The target is bacterial methylglyoxal synthase.

Target sequence: MKILIVTHDEVKPWQVKKLRRLFEPEEIKAVFSSSSSGVSTDIIEDQILQGGAVAFTHPDKDWLGVAVAVLNTAMSGKGMVLAFSGKKIIKITNGVISKH

Starting nanobody, numbered sequentially along the chain, as is the target: QVQLVESGGGSVQAGGSLRLSCAASGYISSILQMGWFRQAPGKEREGVAALVTANGRPYYADSVKGRFTVSLDNAKNTVYLQMNSLKPEDTALYYCAAFSLDRSPDGGFELHWYWGQGTQVTVSA

Here is the predicted structure of the unmutated complex.
Amino acid sequence: MKILIVTHDEVKPWQVKKLRRLFEPEEIKAVFSSSSSGVSTDIIEDQILQGGAVAFTHPDKDWLGVAVAVLNTAMSGKGMVLAFSGKKIIKITNGVISKH
Amino acid sequence: QVQLVESGGGSVQAGGSLRLSCAASGYISSILQMGWFRQAPGKEREGVAALVTANGRPYYADSVKGRFTVSLDNAKNTVYLQMNSLKPEDTALYYCAAFSLDRSPDGGFELHWYWGQGTQVTVSA
Repeated sequence: MKILIVTHDEVKPWQVKKLRRLFEPEEIKAVFSSSSSGVSTDIIEDQILQGGAVAFTHPDKDWLGVAVAVLNTAMSGKGMVLAFSGKKIIKITNGVISKH
Repeated sequence: QVQLVESGGGSVQAGGSLRLSCAASGYISSILQMGWFRQAPGKEREGVAALVTANGRPYYADSVKGRFTVSLDNAKNTVYLQMNSLKPEDTALYYCAAFSLDRSPDGGFELHWYWGQGTQVTVSA
């Protein structure tokens, strides 16, 4: 599984470590969410539809991206949404929510 | 809490149409998306159609594209599902669903699915 991190600042080393430990991804990449345009919803949609994960470091700031990602998991049955909540990760797959 | 109340289910012949409604109440400002899931006996629940509340952009399962239309009345906080060209395979219990992002008591964030009670749609050959 490939993980795309959507972030507003530097991805913290502990965040990468936690993702590697929990999900053993093939690849981790990051994109910055800009205040003027955010992150492209097409990038989020494509990642989910390819069976990858999208991880949000600031789900409240990227709430539109979170909504798009969750809808795509629910409508396609593919991919995974991850949201950092303090030191925990909320995982959403096809309408199921769990904390890690 | 968010409460969801569905209506509009019923029985129709194949090729017919139905319109489902779902009104949301409670802490609705945190709702990011609303839509419809369905579950037939012996099958897993599946997504049907939903939209992002902020911009109204709809998403559809492949099995319903071109036949179903999801829409939102923001003033009434009500999501609709127009179902056309219905097939026996569309027979299921249809659930209104909402997805929210809320602050948790410990200072983090909570993501929640809220579900209505379900409304039965039955399509006879």

All structures and binding outcomes here are computed predictions, with no affinity measurement behind them.

## Mutant 1

What does L32M+V52W+L111W, with an edit in each CDR loop, do to the starting nanobody?

Result: A large predicted loss, with no reliable bound structure. In the parent, Leu32 touches target Trp63 and Ala67, Val52 meets target Ala67, and Leu111 lies against target Ile90 and Ile92. The tryptophans may overcrowd these hydrophobic sites, but the edits cannot be judged separately.

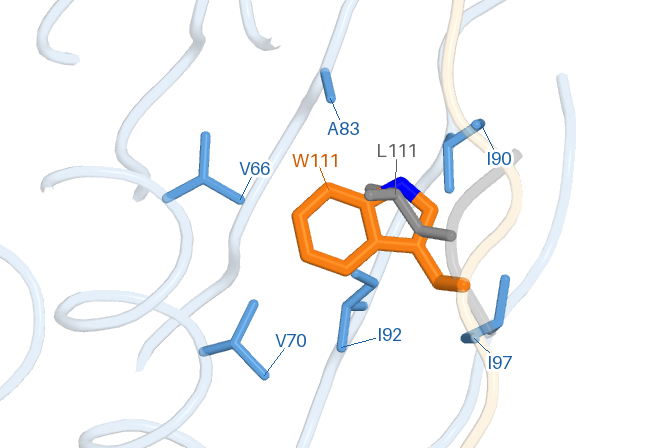
L111W near target Ile90 and Ile92, with the old side chain gray, the new one orange and target residues blue. These views use one predicted model apiece and draw its polar contacts as dashes; the text counts only contacts that most of the models share.

## Mutant 2

How does Q33W+A50Y+Y59R, in CDR1 and CDR2, fare?

Result: It is predicted to be strongly deleterious, and the complex cannot be modelled with confidence. All three original residues touch target Leu71, and Tyr59 also hydrogen-bonds to target Glu45. Two new aromatic rings may be too much around one helical leucine.

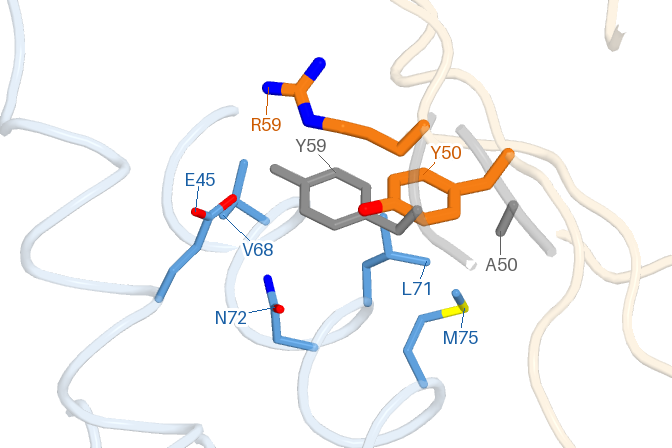
Y59R and A50Y with target Glu45, Leu71 and Asn72.

## Mutant 3

What happens with L32A+Q33R+F109Y, in CDR1 and CDR3?

Result: Predicted binding is far weaker, again without a dependable pose. Alanine shortens the side chain that reached target Trp63, arginine brings charge toward target Leu71, and tyrosine adds a hydroxyl to the ring beside target Pro59. Any of these could contribute.

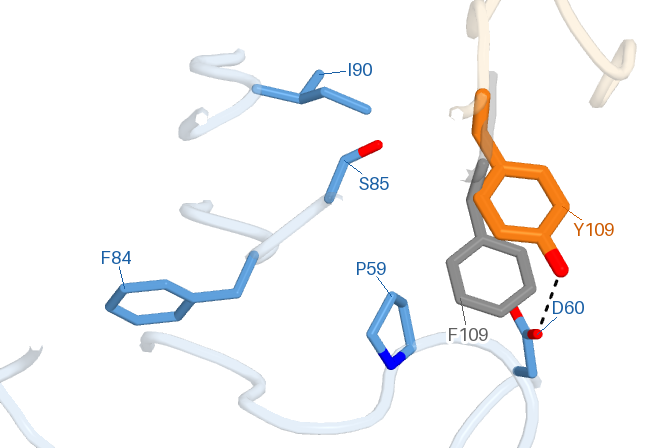
F109Y beside target Pro59, Asp60 and Ser85.

## Mutant 4

What comes of A54S+F99L+W113Y, in CDR2 and CDR3?

Result: A predicted gain, making this the new parent. Ser54 keeps alanine's contact with target Trp63. Leu99 retains target Val70 but gives up Ile92, while Tyr113 retains target Gly95 and Ile97 but gives up Val70.

Elsewhere, binder Gly47 gains a backbone hydrogen bond with target Ala74 and binder Tyr59 reaches target Val68, although contacts with target Ala67 and Pro59 are lost. The smaller CDR3 side chains may let the nanobody settle differently, but no edit is tested alone.

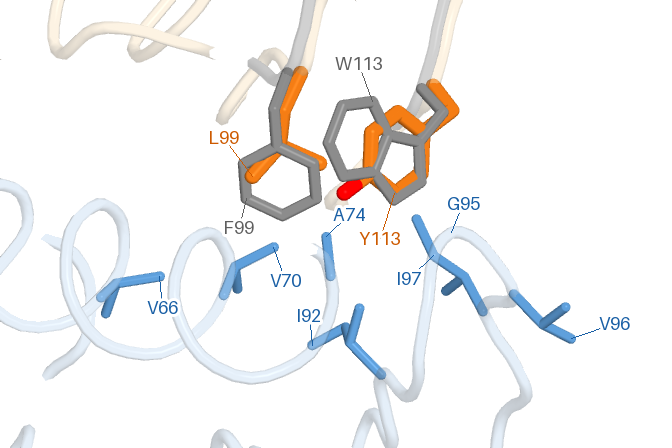
W113Y and F99L near target Val70, Ile92, Gly95 and Ile97.

## Mutant 5

How does the new parent respond to F109E+L111Y+H112F, all in CDR3?

Result: The combination is predicted to be neutral, and the parent stays. Glu109 gives up phenylalanine's contacts, including a backbone hydrogen bond to target Ser85, and puts negative charge near target Asp60. Tyr111 loses target Ile90 but reaches Pro59 and hydrogen-bonds to its backbone, which may compensate. Binder position 112 only grazes target Ile97 either way.

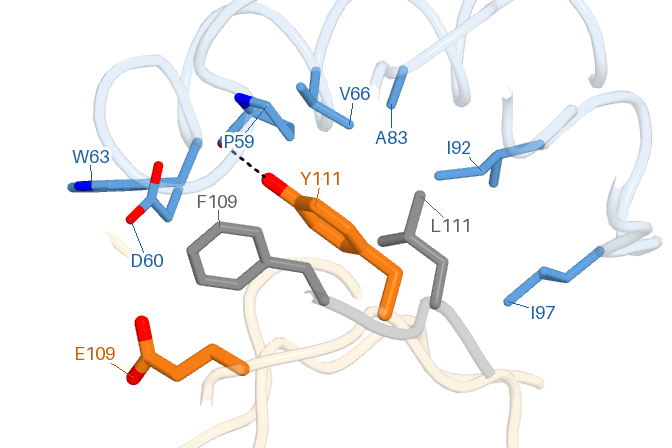
L111Y and F109E around target Pro59, Asp60, Val66 and Ile92.

## Mutant 6

What about L32W+F109E?

Result: This mutant is predicted to bind far more weakly. Trp32 adds target Val66 to leucine's contact with Trp63, while Glu109 again sits near the like-charged target Asp60. Since mutant 5 tolerated that glutamate, either the tryptophan is costly or the earlier companion edits masked a penalty.

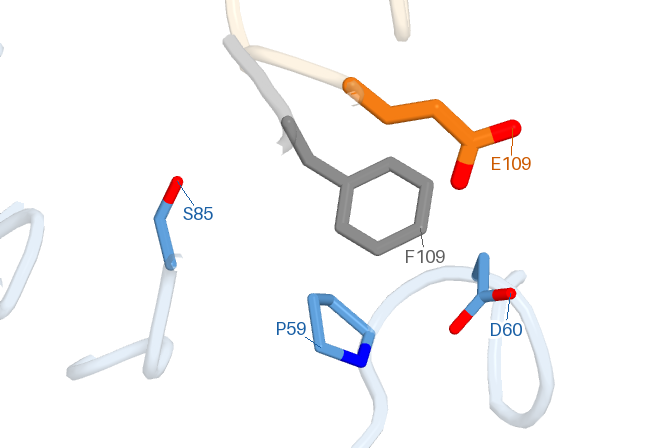
F109E beside target Pro59, Asp60 and Ser85.

## Mutant 7

And L32F+F109Y, at the same positions?

Result: Another large predicted loss. Phe32 spreads across target Trp63, Val66 and Ala67. Tyr109 loses target Pro59 but hydrogen-bonds to Asp60 and keeps the backbone bond to Ser85. These plausible contacts do not explain the outcome. Every mutant replacing binder Leu32 has fared badly, though always with other edits present.

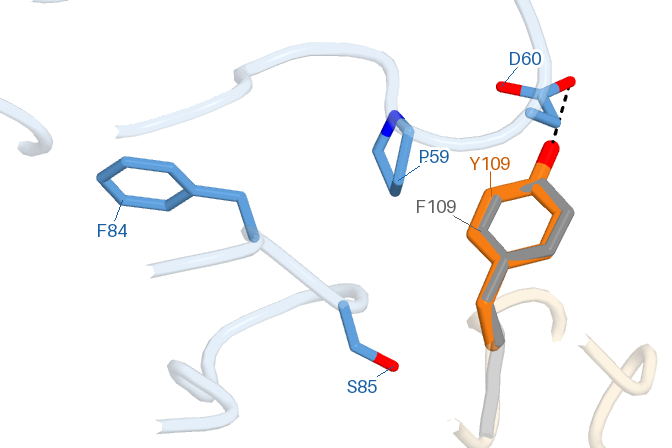
F109Y with target Pro59, Asp60, Phe84 and Ser85.

## Mutant 8

Does Y59R+F109L help or hurt?

Result: It is predicted to be deleterious. Leu109 preserves phenylalanine's contacts. Arg59 turns the hydrogen bond with target Glu45 into a salt bridge and keeps Leu71, but lets go of Val68 and Asn72. An exposed ion pair competes with water and may not repay the lost packing.

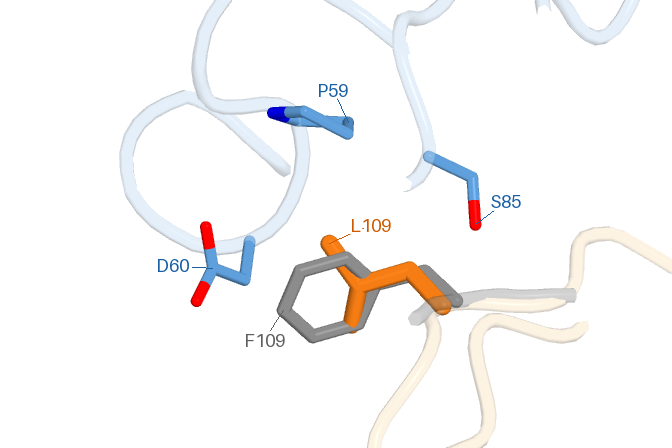
F109L against target Pro59, Asp60 and Ser85.

## Mutant 9

Where does L51N+S54Q+Y113L lead?

Result: Predicted binding falls sharply. Binder position 51 remains marginal to target Leu71, and Gln54 still meets target Trp63. Leu113 keeps target Gly95 but loses Ile97, and binder Tyr59 slips off target Asn72. Leucine may cover the target's strand less well than a ring, and a polar residue at 51 could unsettle CDR2.

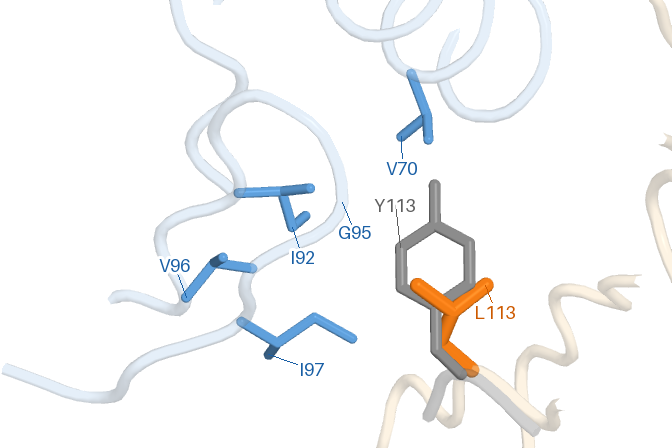
Y113L near target Gly95 and Ile97.

## Mutant 10

What is the effect of L51N+N55L+E110L?

Result: The edits are predicted to be strongly deleterious. Leu55 makes fuller contact with target Leu64 than asparagine did, but Leu110 forfeits glutamate's salt bridge to target Lys99 and only brushes Ile90. Losing the charge pair is a plausible cost, as is the L51N edit shared with mutant 9.

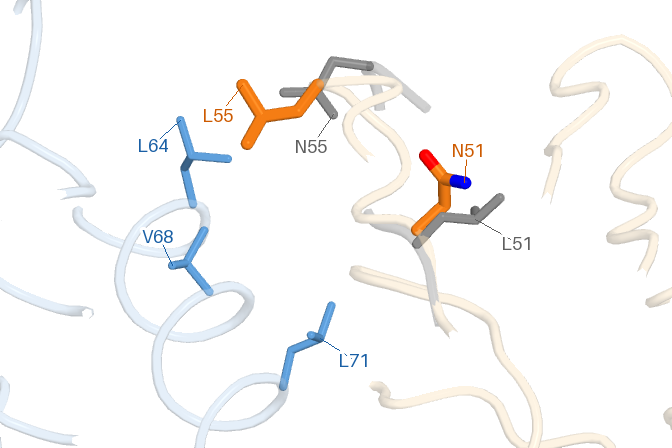
N55L and L51N near target Leu64, Val68 and Leu71.

## Mutant 11

How does Y59L+R103Y compare with the parent?

Result: Much weaker binding is predicted. Leu59 keeps target Leu71 and Asn72 and adds Met75, but loses Val68 and the hydrogen bond to Glu45. Binder Arg103 only skirted target Asp60, and Tyr103 finds no lasting partner. Both edits remove polar groups near target acids; even the arginine's loose attraction may have helped.

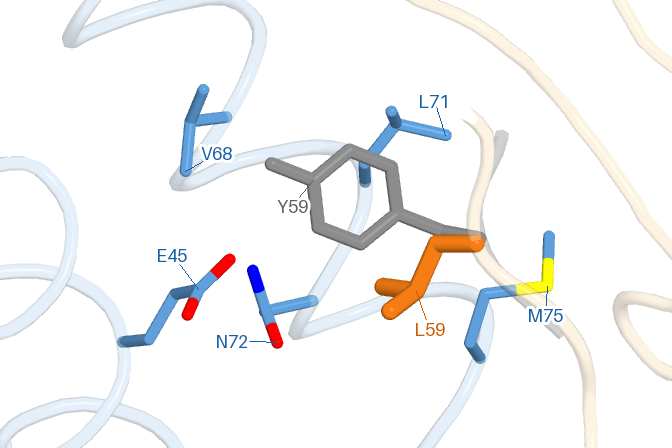
Y59L among target Glu45, Leu71, Asn72 and Met75.

## Mutant 12

What follows from L99R+L101G+F109E, all in CDR3?

Result: A large predicted loss, with no trustworthy binding pose. Arginine puts charge where binder Leu99 touched the hydrophobic target Val70. Glycine removes the side chain that met target Asp60, and glutamate risks repelling that same acid. Together they probably strip the loop of too much nonpolar surface.

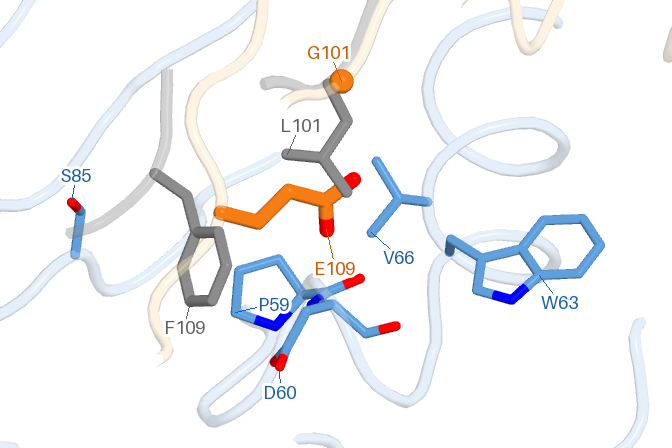
F109E and L101G, with the mutant laid onto the parent's pose, near target Pro59, Asp60 and Trp63.

## Mutant 13

What does V52L+E110D+L111Y bring?

Result: The mutant is predicted to bind more tightly and becomes the parent. Where valine only skimmed the target's helix, Leu52 rests on Ala67 and Leu71. Asp110 preserves the salt bridge to target Lys99, and Tyr111 keeps leucine's partners, target Val66, Ile90 and Ile92.

Binder Phe37 gains target Asn94 and binder Tyr59 gains target Met75, while some contacts with target Trp63, Leu71 and Thr41 lapse. Fuller hydrophobic packing with the charge pair intact may explain the gain, though the credit is shared.

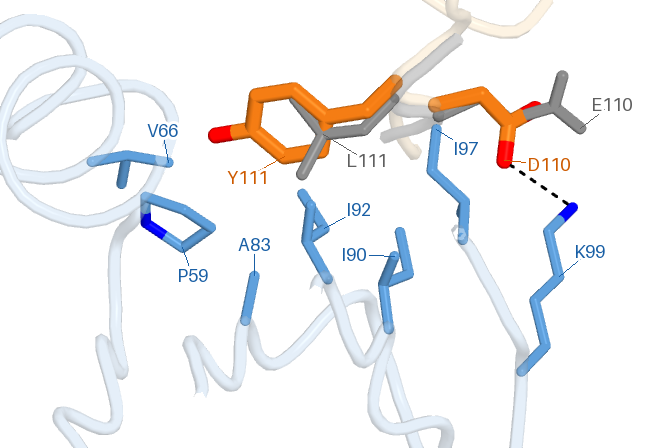
L111Y and E110D with target Val66, Ile90, Ile92 and Lys99.

## Mutant 14

How does this parent take L51F+Y59T, both in CDR2?

Result: No real change is predicted, so the parent is retained. Phe51 makes no lasting target contact. Thr59 holds target Leu71 and Met75 but loses Asn72 and the Glu45 hydrogen bond. That bond therefore seems dispensable here, perhaps offset by new ones from binder Gln33 to the backbone of target Ala67 and from binder Arg45's backbone to target Asn94.

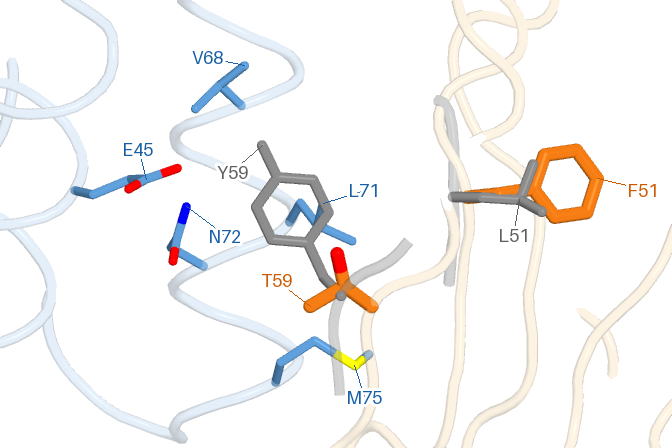
Y59T and L51F near target Glu45, Leu71 and Met75.

## Mutant 15

What about Y59T+Y111M+Y113N?

Result: This set brings a large predicted loss. Thr59 behaves as before, which points toward the CDR3 edits. Met111 trades target Val66 for Ile97, and Asn113 hydrogen-bonds to the backbone of target Gly95 and Ile97. Meanwhile, binder Asp110 loses its salt bridge and binder Phe37 leaves target Asn94 and Gly95. The tyrosine rings may support a wider arrangement that new hydrogen bonds cannot replace.

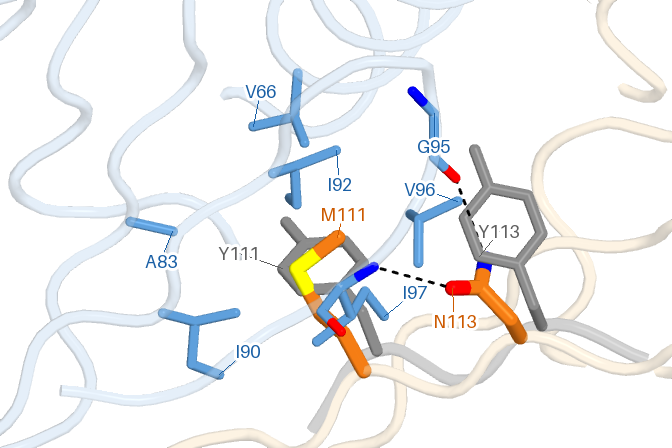
Y111M and Y113N near target Val66, Ile92, Gly95 and Ile97.

## Mutant 16

What happens with Q33A+S100A, in CDR1 and CDR3?

Result: The pair is predicted to be beneficial and is carried forward. Ala33 still touches target Leu71, while binder position 100 has no stable target contact before or after. Binder Leu32, Ala50 and Leu99 gain target Trp63, Leu71 and Ala67, respectively, although binder Tyr111 loses target Ile90.

A small nonpolar residue at 33 may let the helix sit closer, consistent with the losses in mutants carrying tryptophan or arginine there. Ala100 could also help by shaping the loop.

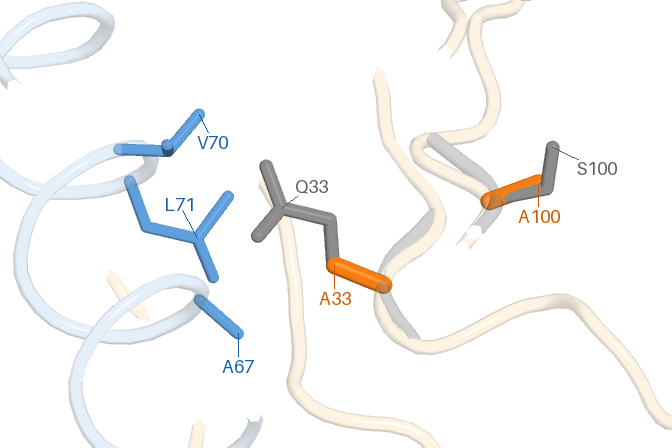
Q33A and S100A with target Ala67, Val70 and Leu71.

## Mutant 17

How does L99Y+F109I, in CDR3, fare?

Result: Weaker binding is predicted. Tyr99 keeps target Ala67 and Val70, and Ile109 stays by target Pro59, Asp60 and Ser85. However, binder Arg103 and Tyr111 lose hydrogen bonds to the backbone of target Asp60 and Pro59, and binder Leu32 leaves target Trp63. The altered shapes may displace their neighbours.

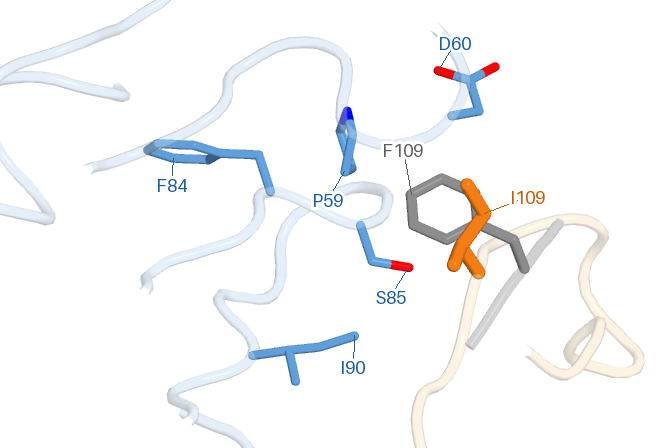
F109I beside target Pro59, Asp60 and Ser85.

## Mutant 18

What does L52I+S54R+F109E do?

Result: It is predicted to be deleterious, and the parent stands. Ile52 exchanges target Leu71 for Leu64, and Arg54 keeps target Trp63. Glu109 abandons target Pro59 and Ser85 and lies against Asp60, whose backbone loses its hydrogen bond from binder Arg103. Charge repulsion and poorer coverage of the helix may both contribute.

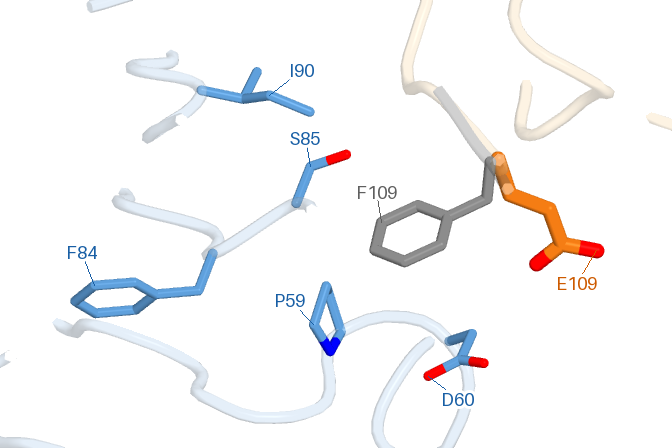
F109E near target Pro59, Asp60 and Ser85.

## What the target wants

The best design is mutant 16, which carries Q33A+V52L+A54S+F99L+S100A+E110D+L111Y+W113Y. It is predicted to bind far more tightly than the starting nanobody, with a confidently modelled interface.

Final sequence: QVQLVESGGGSVQAGGSLRLSCAASGYISSILAMGWFRQAPGKEREGVAALLTSNGRPYYADSVKGRFTVSLDNAKNTVYLQMNSLKPEDTALYYCAALALDRSPDGGFDYHYYWGQGTQVTVSA

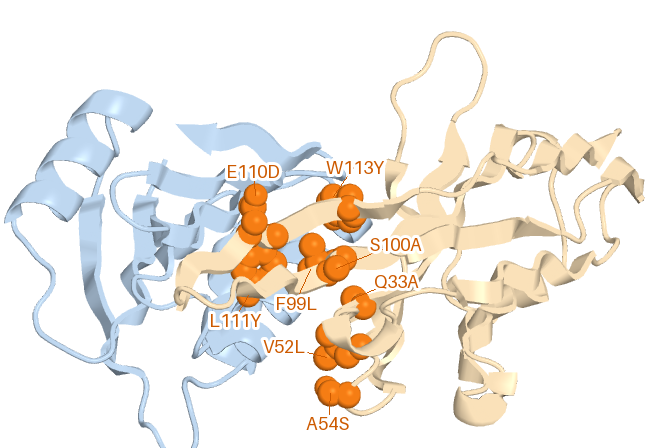
The final complex, with the target pale blue, the binder pale orange and side chains that differ from the start as orange spheres.

Along the target's helix from Trp63 to Met75, the predictions favor modest, mostly nonpolar binder side chains: Leu32, Ala33, Ala50, Leu52, Ser54 and Leu99. Binder Tyr59 and the framework's Phe37 and Gly47 cover the helix's far end. They also favor binder rings at the neighbouring loops and strands: Phe109 by target Pro59, Tyr111 by target Val66 and Ile92, and Tyr113 by target Gly95 and Ile97.

Polar partners complete the modelled interface. Binder Arg57 pairs with target Glu45, binder Asp110 with target Lys99, and binder Arg103 with the backbone of target Asp60.

The predictions generally disfavor bulky replacements at binder positions 32, 33 and 50, asparagine at 51, an acid at 109 and removal of the acid at 110 or the ring at 113. Because every mutant combines edits, these preferences remain inferences about individual positions.